Redesigning a nanobody against a Deinococcus DUF4129 protein

The surface this nanobody covers is largely helical, with charged side chains set among small hydrophobic patches. It belongs to a DUF4129 domain-containing protein from Deinococcus, and the sequence used here may be just one domain of that protein.

Target: RPALAFVRRRALPPDPALLALHDLSTRLRLPRGPGETPTAYAERAAAHSPQQAPLLRDIARRFNALRYGPQASPEELRQLQALVRQVRRTERT

Starting nanobody: QVQLVESGGGLVQAGGSLRLSCAASGSIFSDLSMGWYRQAPGKQRELVAVILTGGVTIYADSVEGRSTISSDNAKNTVYLQLSSLKPEDTAVYYCNAEDFAGGEGFGRKRYWGQGTQVTVSS

Predicted starting complex, target first:
Amino acid sequence: RPALAFVRRRALPPDPALLALHDLSTRLRLPRGPGETPTAYAERAAAHSPQQAPLLRDIARRFNALRYGPQASPEELRQLQALVRQVRRTERT
Amino acid sequence: QVQLVESGGGLVQAGGSLRLSCAASGSIFSDLSMGWYRQAPGKQRELVAVILTGGVTIYADSVEGRSTISSDNAKNTVYLQLSSLKPEDTAVYYCNAEDFAGGEGFGRKRYWGQGTQVTVSS
Repeated sequence: RPALAFVRRRALPPDPALLALHDLSTRLRLPRGPGETPTAYAERAAAHSPQQAPLLRDIARRFNALRYGPQASPEELRQLQALVRQVRRTERT
Repeated sequence: QVQLVESGGGLVQAGGSLRLSCAASGSIFSDLSMGWYRQAPGKQRELVAVILTGGVTIYADSVEGRSTISSDNAKNTVYLQLSSLKPEDTAVYYCNAEDFAGGEGFGRKRYWGQGTQVTVSS
């Protein structure tokens, strides 16, 4: 069951993994859809930027492992953030 | 399954250099990351360096500027070049590989070599 969907999310501390995923969406100029999982987003983003598909899929897998897996650590967050910084920004034009 | 075999450890004087090698074999998925950890007596295992997708590298603060991680994809081998070695670098160095594509329940599969001893004498 999802957490209470209408809890005031602005009052919660920032989740660094979610911030990294947001940075990814900003770099690609490709917003995540409502309810779109990181895996589904990565596949849609890979179709948009095929040369980066392995990187984008790795980001999604690491996000899921960090958020839902049995281990979370500052090291794993640093690795996720480093990969997101490698993502080539989508041009405005 | 992935098997990892380290080599290149040994005894070296402070200020010296070593190159560690780690050869990977077995069923390898495309999103496998590889790196090096170390464990000194009485301490917890710590990251030394890792090479990620696209060649992204991360180093522990304790070895930054004194180490270089690199890969030879043709040989499925990762190298760690250590220089300006100090007695506090004495540890067993472990090759590590992590597979995020194969984990059940959003977990990851982690693989470890048996380790290679590095001893730095003063």

Residues are numbered sequentially along each chain, without an antibody numbering scheme. At the start, the binder's CDR2 loop lies against target L55, D58, Q79, A82, L83 and Q86, while CDR3 reaches R61, R62, N64, A65, Y68 and E76. CDR1 and the framework add contacts with target R61, R62 and E75.

Every structure and outcome here is computed, and none is measured. A script chooses the substitutions, always in the binder, and each candidate is compared with the reference, meaning the best design so far.

1. Q: What do L52F and T53Q do in CDR2? A: The candidate comes out far behind in the prediction. In the reference, L52 rests against target Q79 and L83, while T53 touches L55 and hydrogen-bonds to D58. Both replacements are larger, but the candidate has no reliable placement on the target, so crowding is only a guess. The starting design remains the reference.

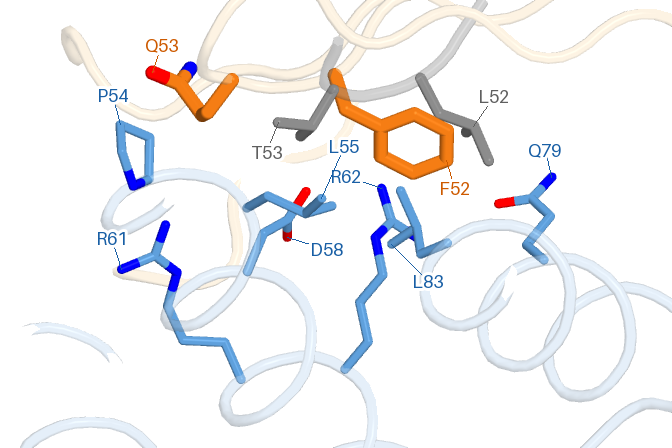
L52F and T53Q near target D58, Q79 and L83, with old side chains in gray, new ones in orange and target residues in blue. In every panel, a dashed line is a polar contact in that particular model; the text goes by what most predictions agree on, which may be fewer bonds.

2. Q: How does T53Q fare alongside I58V in CDR2 and A101I in CDR3? A: It is predicted to bind far worse. Besides replacing the threonine that bonds to target D58, this trims the side chain against Q79 and A82 and enlarges the one against R61. The modelled complex is too uncertain to show which change matters, and none is kept.

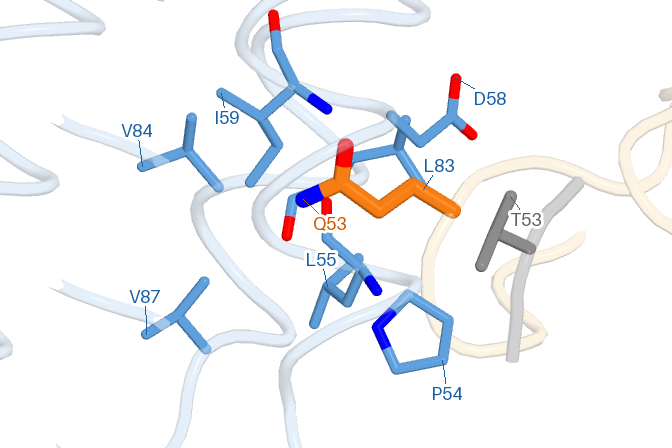
T53Q laid onto the reference pose, with target L55, D58 and L83.

3. Q: What follows from G105T and F106G in CDR3? A: The pair comes out ahead in the prediction. F106 lies against target N64 and Y68, whereas G106 only grazes that area, and T105 brushes Y68 where glycine had no steady contact. Nearby, the backbone of binder G103 gains a hydrogen bond to N64, and binder E104 settles against T39. Removing the ring and moving the flexible glycine may let the loop fit differently. Both substitutions enter the reference.

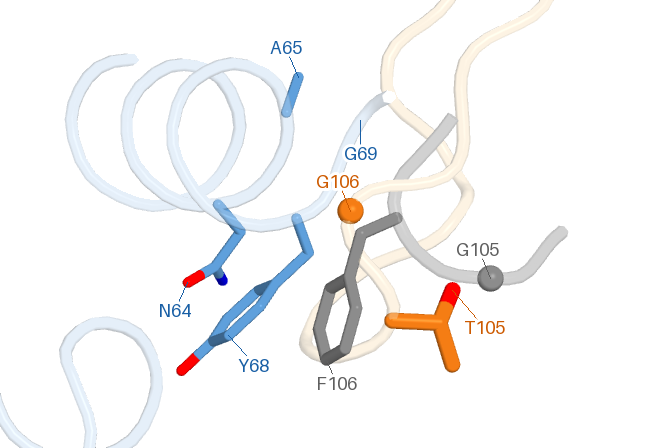
G105T and F106G beside target N64, A65 and Y68.

4. Q: And V56T in CDR2 with T105S in CDR3? A: Predicted binding is far worse. V56 packs against target Q86, and threonine keeps its shape while trading a methyl for a hydroxyl. Serine removes a methyl from a residue that only skims Y68. These small changes leave no dependable pose, which the old contacts do not explain. The reference stands.

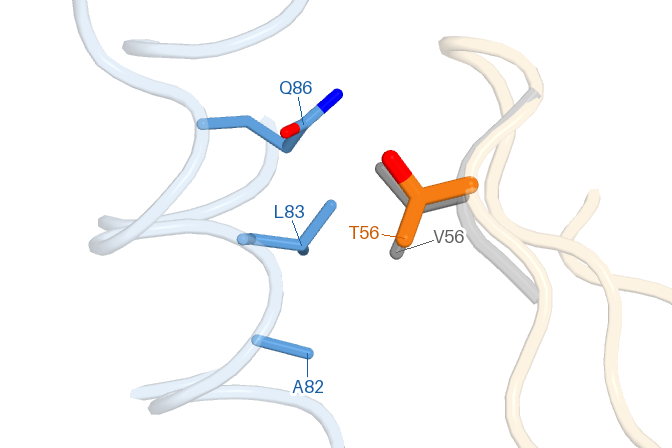
V56T laid onto the reference pose, near target A82, L83 and Q86.

5. Q: What happens with isoleucine at two sites, D31I in CDR1 and F100I in CDR3? A: This candidate comes out behind in the prediction. D31 forms a salt bridge with target R61 in the starting design, and F100 lies against R61, R62 and A65. Isoleucine offers neither a negative charge nor a flat ring for arginine to lean on. Either loss could matter, but the new pose is uncertain, and both substitutions are dropped.

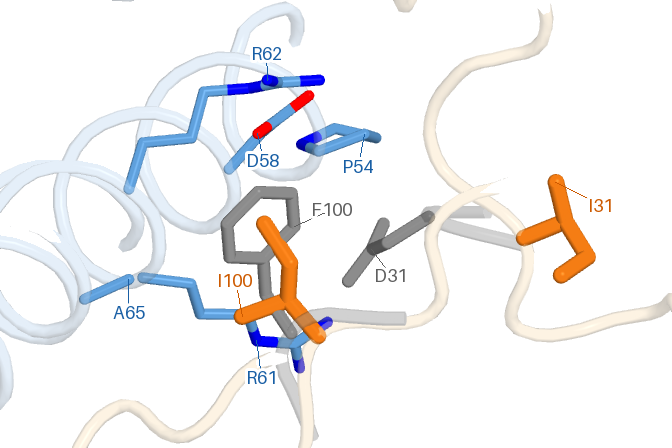
D31I and F100I with target D58, R61, R62 and A65.

6. Q: How do L52R, T53V and G106R perform together? A: They are predicted to bind far worse, with no trustworthy pose. R52 puts a charge where leucine meets target Q79 and L83, and V53 lacks the hydroxyl that can bond to D58. R106 adds bulk near N64, A65 and Y68. Extra positive charge may also sit poorly on a face carrying R61 and R62. Nothing carries forward.

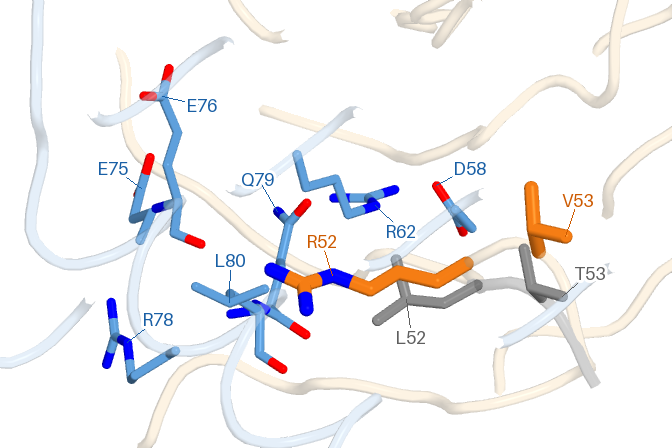
L52R and T53V laid onto the reference pose, with target D58, R62 and Q79.

7. Q: What about G103V, E104Q and T105V, all in CDR3? A: The candidate comes out about level in the prediction. Position 103 loses its backbone hydrogen bond to target N64, and Q104 gives up the glutamate's hydrogen bond to T37 and its packing on T37 and T39. V105 now rests against N64. That contact may offset the losses, or the lost contacts may count for little. The reference is unchanged.

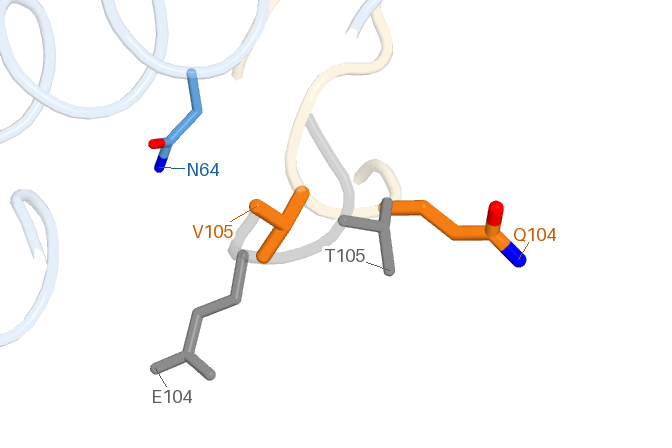
E104Q and T105V near target N64, with the old binder laid onto the new pose.

8. Q: What is the effect of L52V with E104G? A: The prediction puts it far behind. Valine has less reach than the leucine touching target Q79 and L83, and glycine removes the side chain that meets T37 and T39. The previous candidate lost those glutamate contacts and stayed level, which points toward position 52, though glycine could also loosen CDR3. No convincing complex emerges, and the pair is discarded.

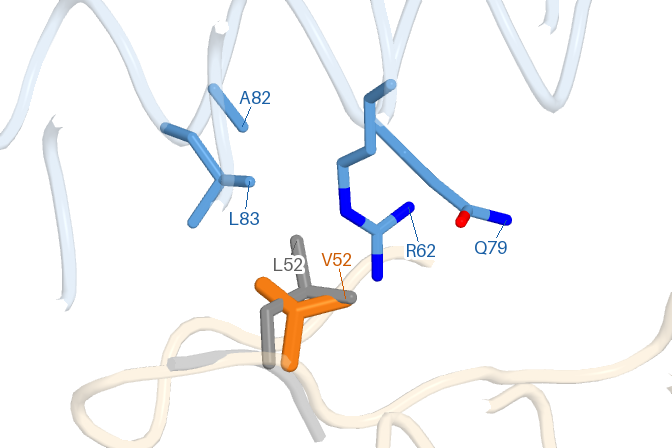
L52V with target R62, Q79, A82 and L83.

9. Q: How does CDR2 respond to L52S and I58Q? A: The design is predicted to bind far worse and cannot be placed with confidence. L52 and I58 together cover target R78, Q79, A82 and L83. Making both polar plausibly weakens the hydrophobic cover over that helix. The reference keeps its leucine and isoleucine.

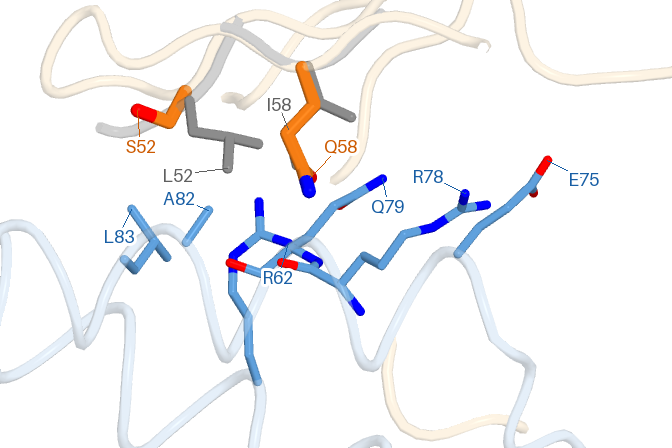
L52S and I58Q laid onto the reference pose, near target Q79, A82 and L83.

10. Q: What comes of L52M, I58S and E104L? A: This set comes out far behind in the prediction. Methionine stays hydrophobic beside target L83 but is more flexible than leucine, serine offers little to pack against Q79 and A82, and L104 has no side-chain group to hydrogen-bond with T37. With the pose unresolved, these remain possible causes only. All three are set aside.

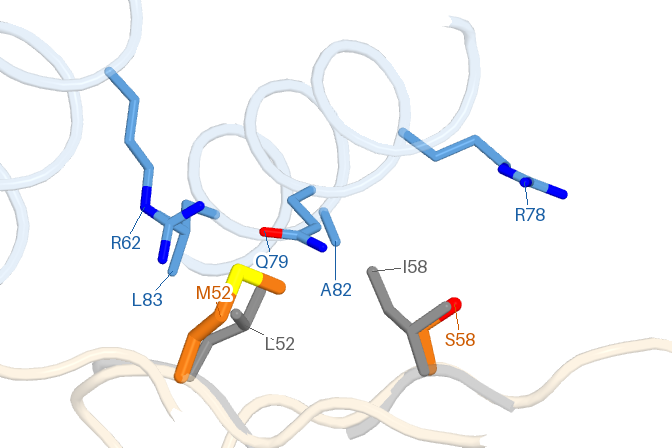
L52M and I58S laid onto the reference pose, with target Q79, A82 and L83.

11. Q: Where do L52F, G54S and E104D lead? A: The candidate is predicted to bind far better. F52 keeps the leucine's contacts with target Q79 and L83 and also reaches D58 and R62, spanning both helical stretches. Where glycine had no steady contact, S54 lies against P54 and L55 of the target and hydrogen-bonds to D58 through backbone and side chain. The shorter D104 bonds to T39 and N64 in place of T37. Binder E98 gains a salt bridge with R62, although binder R108 brings a like charge close to it. Binder S33 loses its bond to R62, V50 leaves Q79, and T53 leaves P54. L52F also appears in candidate 1, so its surroundings seem to matter, and the gain belongs to the trio. All three join the reference.

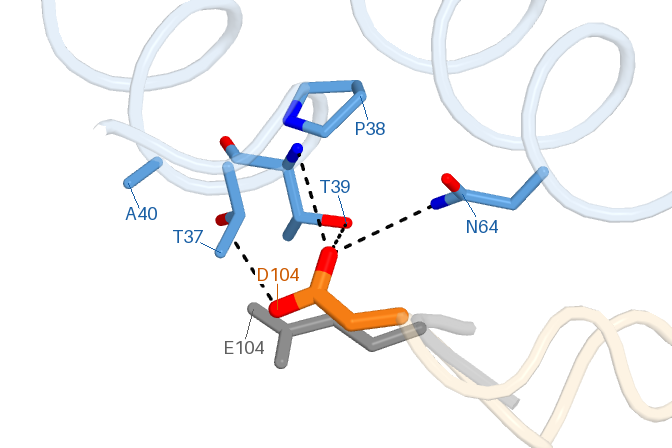
E104D beside target T37, T39 and N64.

12. Q: What do V56K and F100L do to this reference? A: They come out far behind in the prediction, without a credible pose. Lysine puts a long, charged side chain where valine packs on target L83 and Q86. Leucine removes the ring against R61, R62 and A65. This is another setback involving loss of F100, though again with a second substitution that could be responsible. Neither is retained.

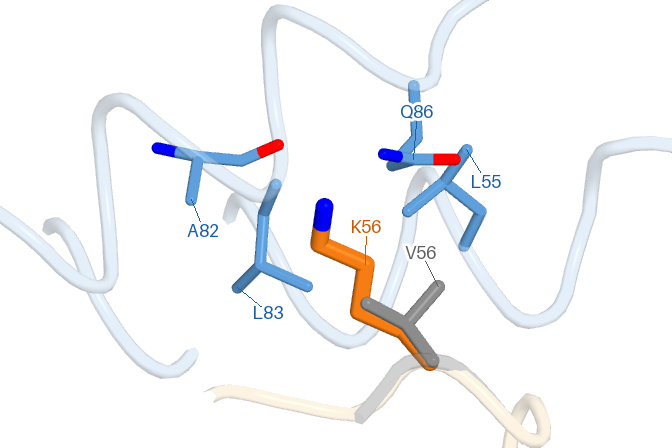
V56K laid onto the reference pose, near target L55, L83 and Q86.

13. Q: What if D31M is paired with G106F, restoring the original phenylalanine? A: Binding is predicted to be far worse. By now D31 has no steady target contact, and M31 has none either. F106 fails to regain its old place on target N64 and Y68, and even the glycine's light contacts disappear. Binder L32 picks up D58 and R61, while F100 loses R62. The loops appear to shift, though the contacts only partly explain so large a drop. The reference holds.

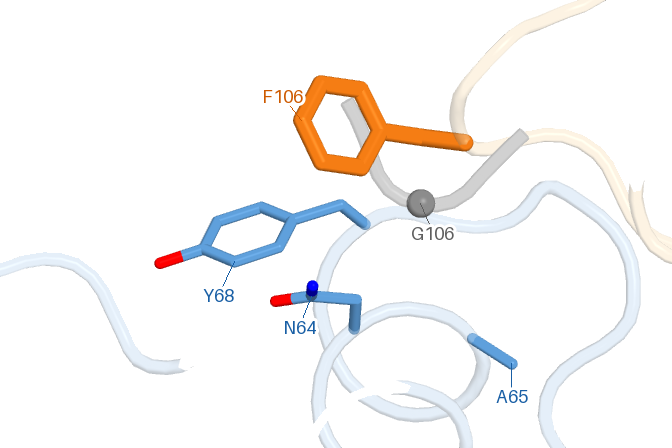
G106F with target N64, A65 and Y68.

14. Q: How do the smaller side chains of V56A and I58V fare? A: The pair is predicted to bind better. A56 only brushes target L55, L83 and Q86, where valine packed on the last two, and V58 keeps the contacts with Q79 and A82. The backbone of binder T57 gains a hydrogen bond to Q86, and framework L47 reaches Q79. Less bulk may let this strand approach the helix more closely. Both substitutions are carried forward, including the I58V that candidate 2 held in different company.

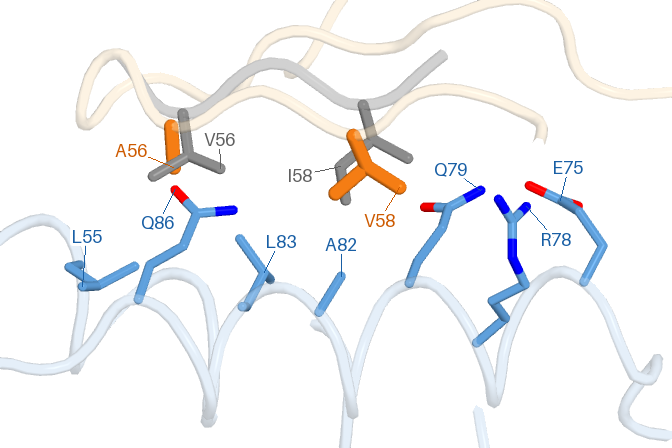
V56A and I58V near target Q79, A82, L83 and Q86.

15. Q: What results from S54R and D104V? A: The candidate lands far behind in the prediction, and its pose is unreliable. Arginine replaces a small side chain that fits against target P54 and L55 and bonds to D58. Valine cannot make the aspartate's side-chain hydrogen bond to T39. Disturbing polar contacts in both loops at once is a plausible cause. The reference keeps S54 and D104.

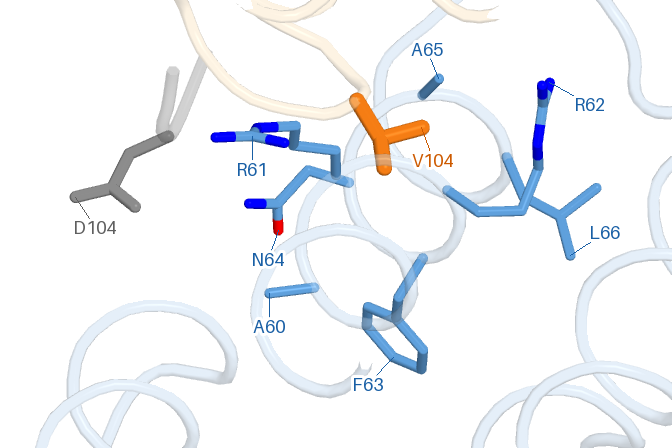
D104V laid onto the reference pose, with target R61, R62, N64 and A65.

16. Q: What does T53Q do with D99K and K109D in CDR3? A: It comes out ahead in the prediction. T53 hydrogen-bonds to target D58, and Q53 holds D58 through its backbone while adding a bond to R61. Positions 99 and 109 swap charges without steady target contact before or after, so any effect of theirs is probably indirect. Binder D104 gains hydrogen bonds to T37 and the backbone of T39. Unlike candidates 1 and 2, this one has S54 beside the glutamine, among other differences that may help accommodate it. All three substitutions are kept.

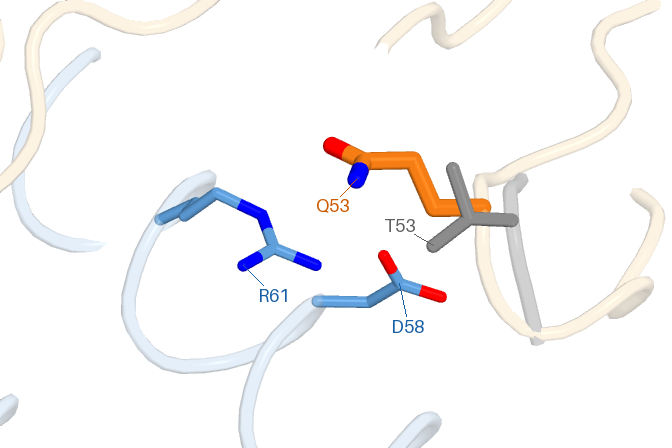
T53Q beside target D58 and R61.

Candidate 16 is the best design overall, with a confidently modelled interface, and it is predicted to bind far better than the starting nanobody. It carries L52F, T53Q, G54S, V56A, I58V, D99K, E104D, G105T, F106G and K109D.

Final nanobody: QVQLVESGGGLVQAGGSLRLSCAASGSIFSDLSMGWYRQAPGKQRELVAVIFQSGATVYADSVEGRSTISSDNAKNTVYLQLSSLKPEDTAVYYCNAEKFAGGDTGGRDRYWGQGTQVTVSS

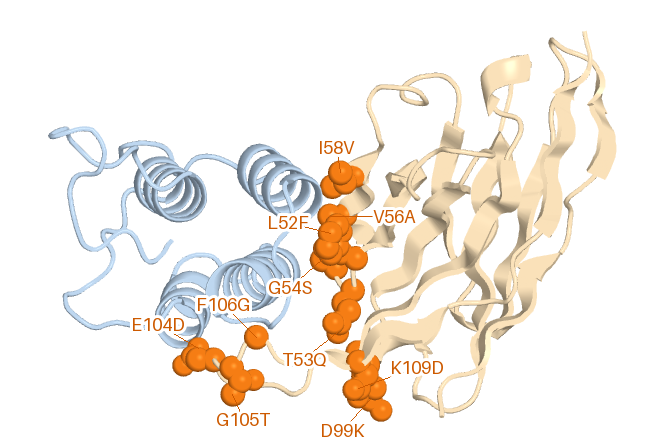
The whole final complex, with the target in pale blue, the binder in pale orange and side chains that differ from the start as orange spheres.

What this target wants has to be inferred from combinations, since no substitution is tested alone. The predictions favor a CDR2 that joins hydrophobic packing to hydrogen bonding. That means an aromatic ring at binder position 52 across target D58, Q79 and L83, a small polar residue at 54 bonding to D58, and, in that setting, glutamine at 53 reaching R61. Compact nonpolar residues suit 56 and 58, with the backbone of 57 bonded to target Q86 and framework L47 against E75 and Q79.

In CDR3, the predictions favor keeping phenylalanine at 100 against target R61, a short acidic side chain at 104 for T37 and T39, and glycine at 106. Binder E98 and R108, never substituted, supply salt bridges to target R62 and E76 respectively. The predictions argue for caution with small or charged residues at 52, polar ones at 56 and 58, bulky ones at 54 and 106, and loss of the ring at 100. They also argue against dismissing a substitution after one combination, because L52F, T53Q and I58V each appear both in a candidate that falls far behind and in the final design.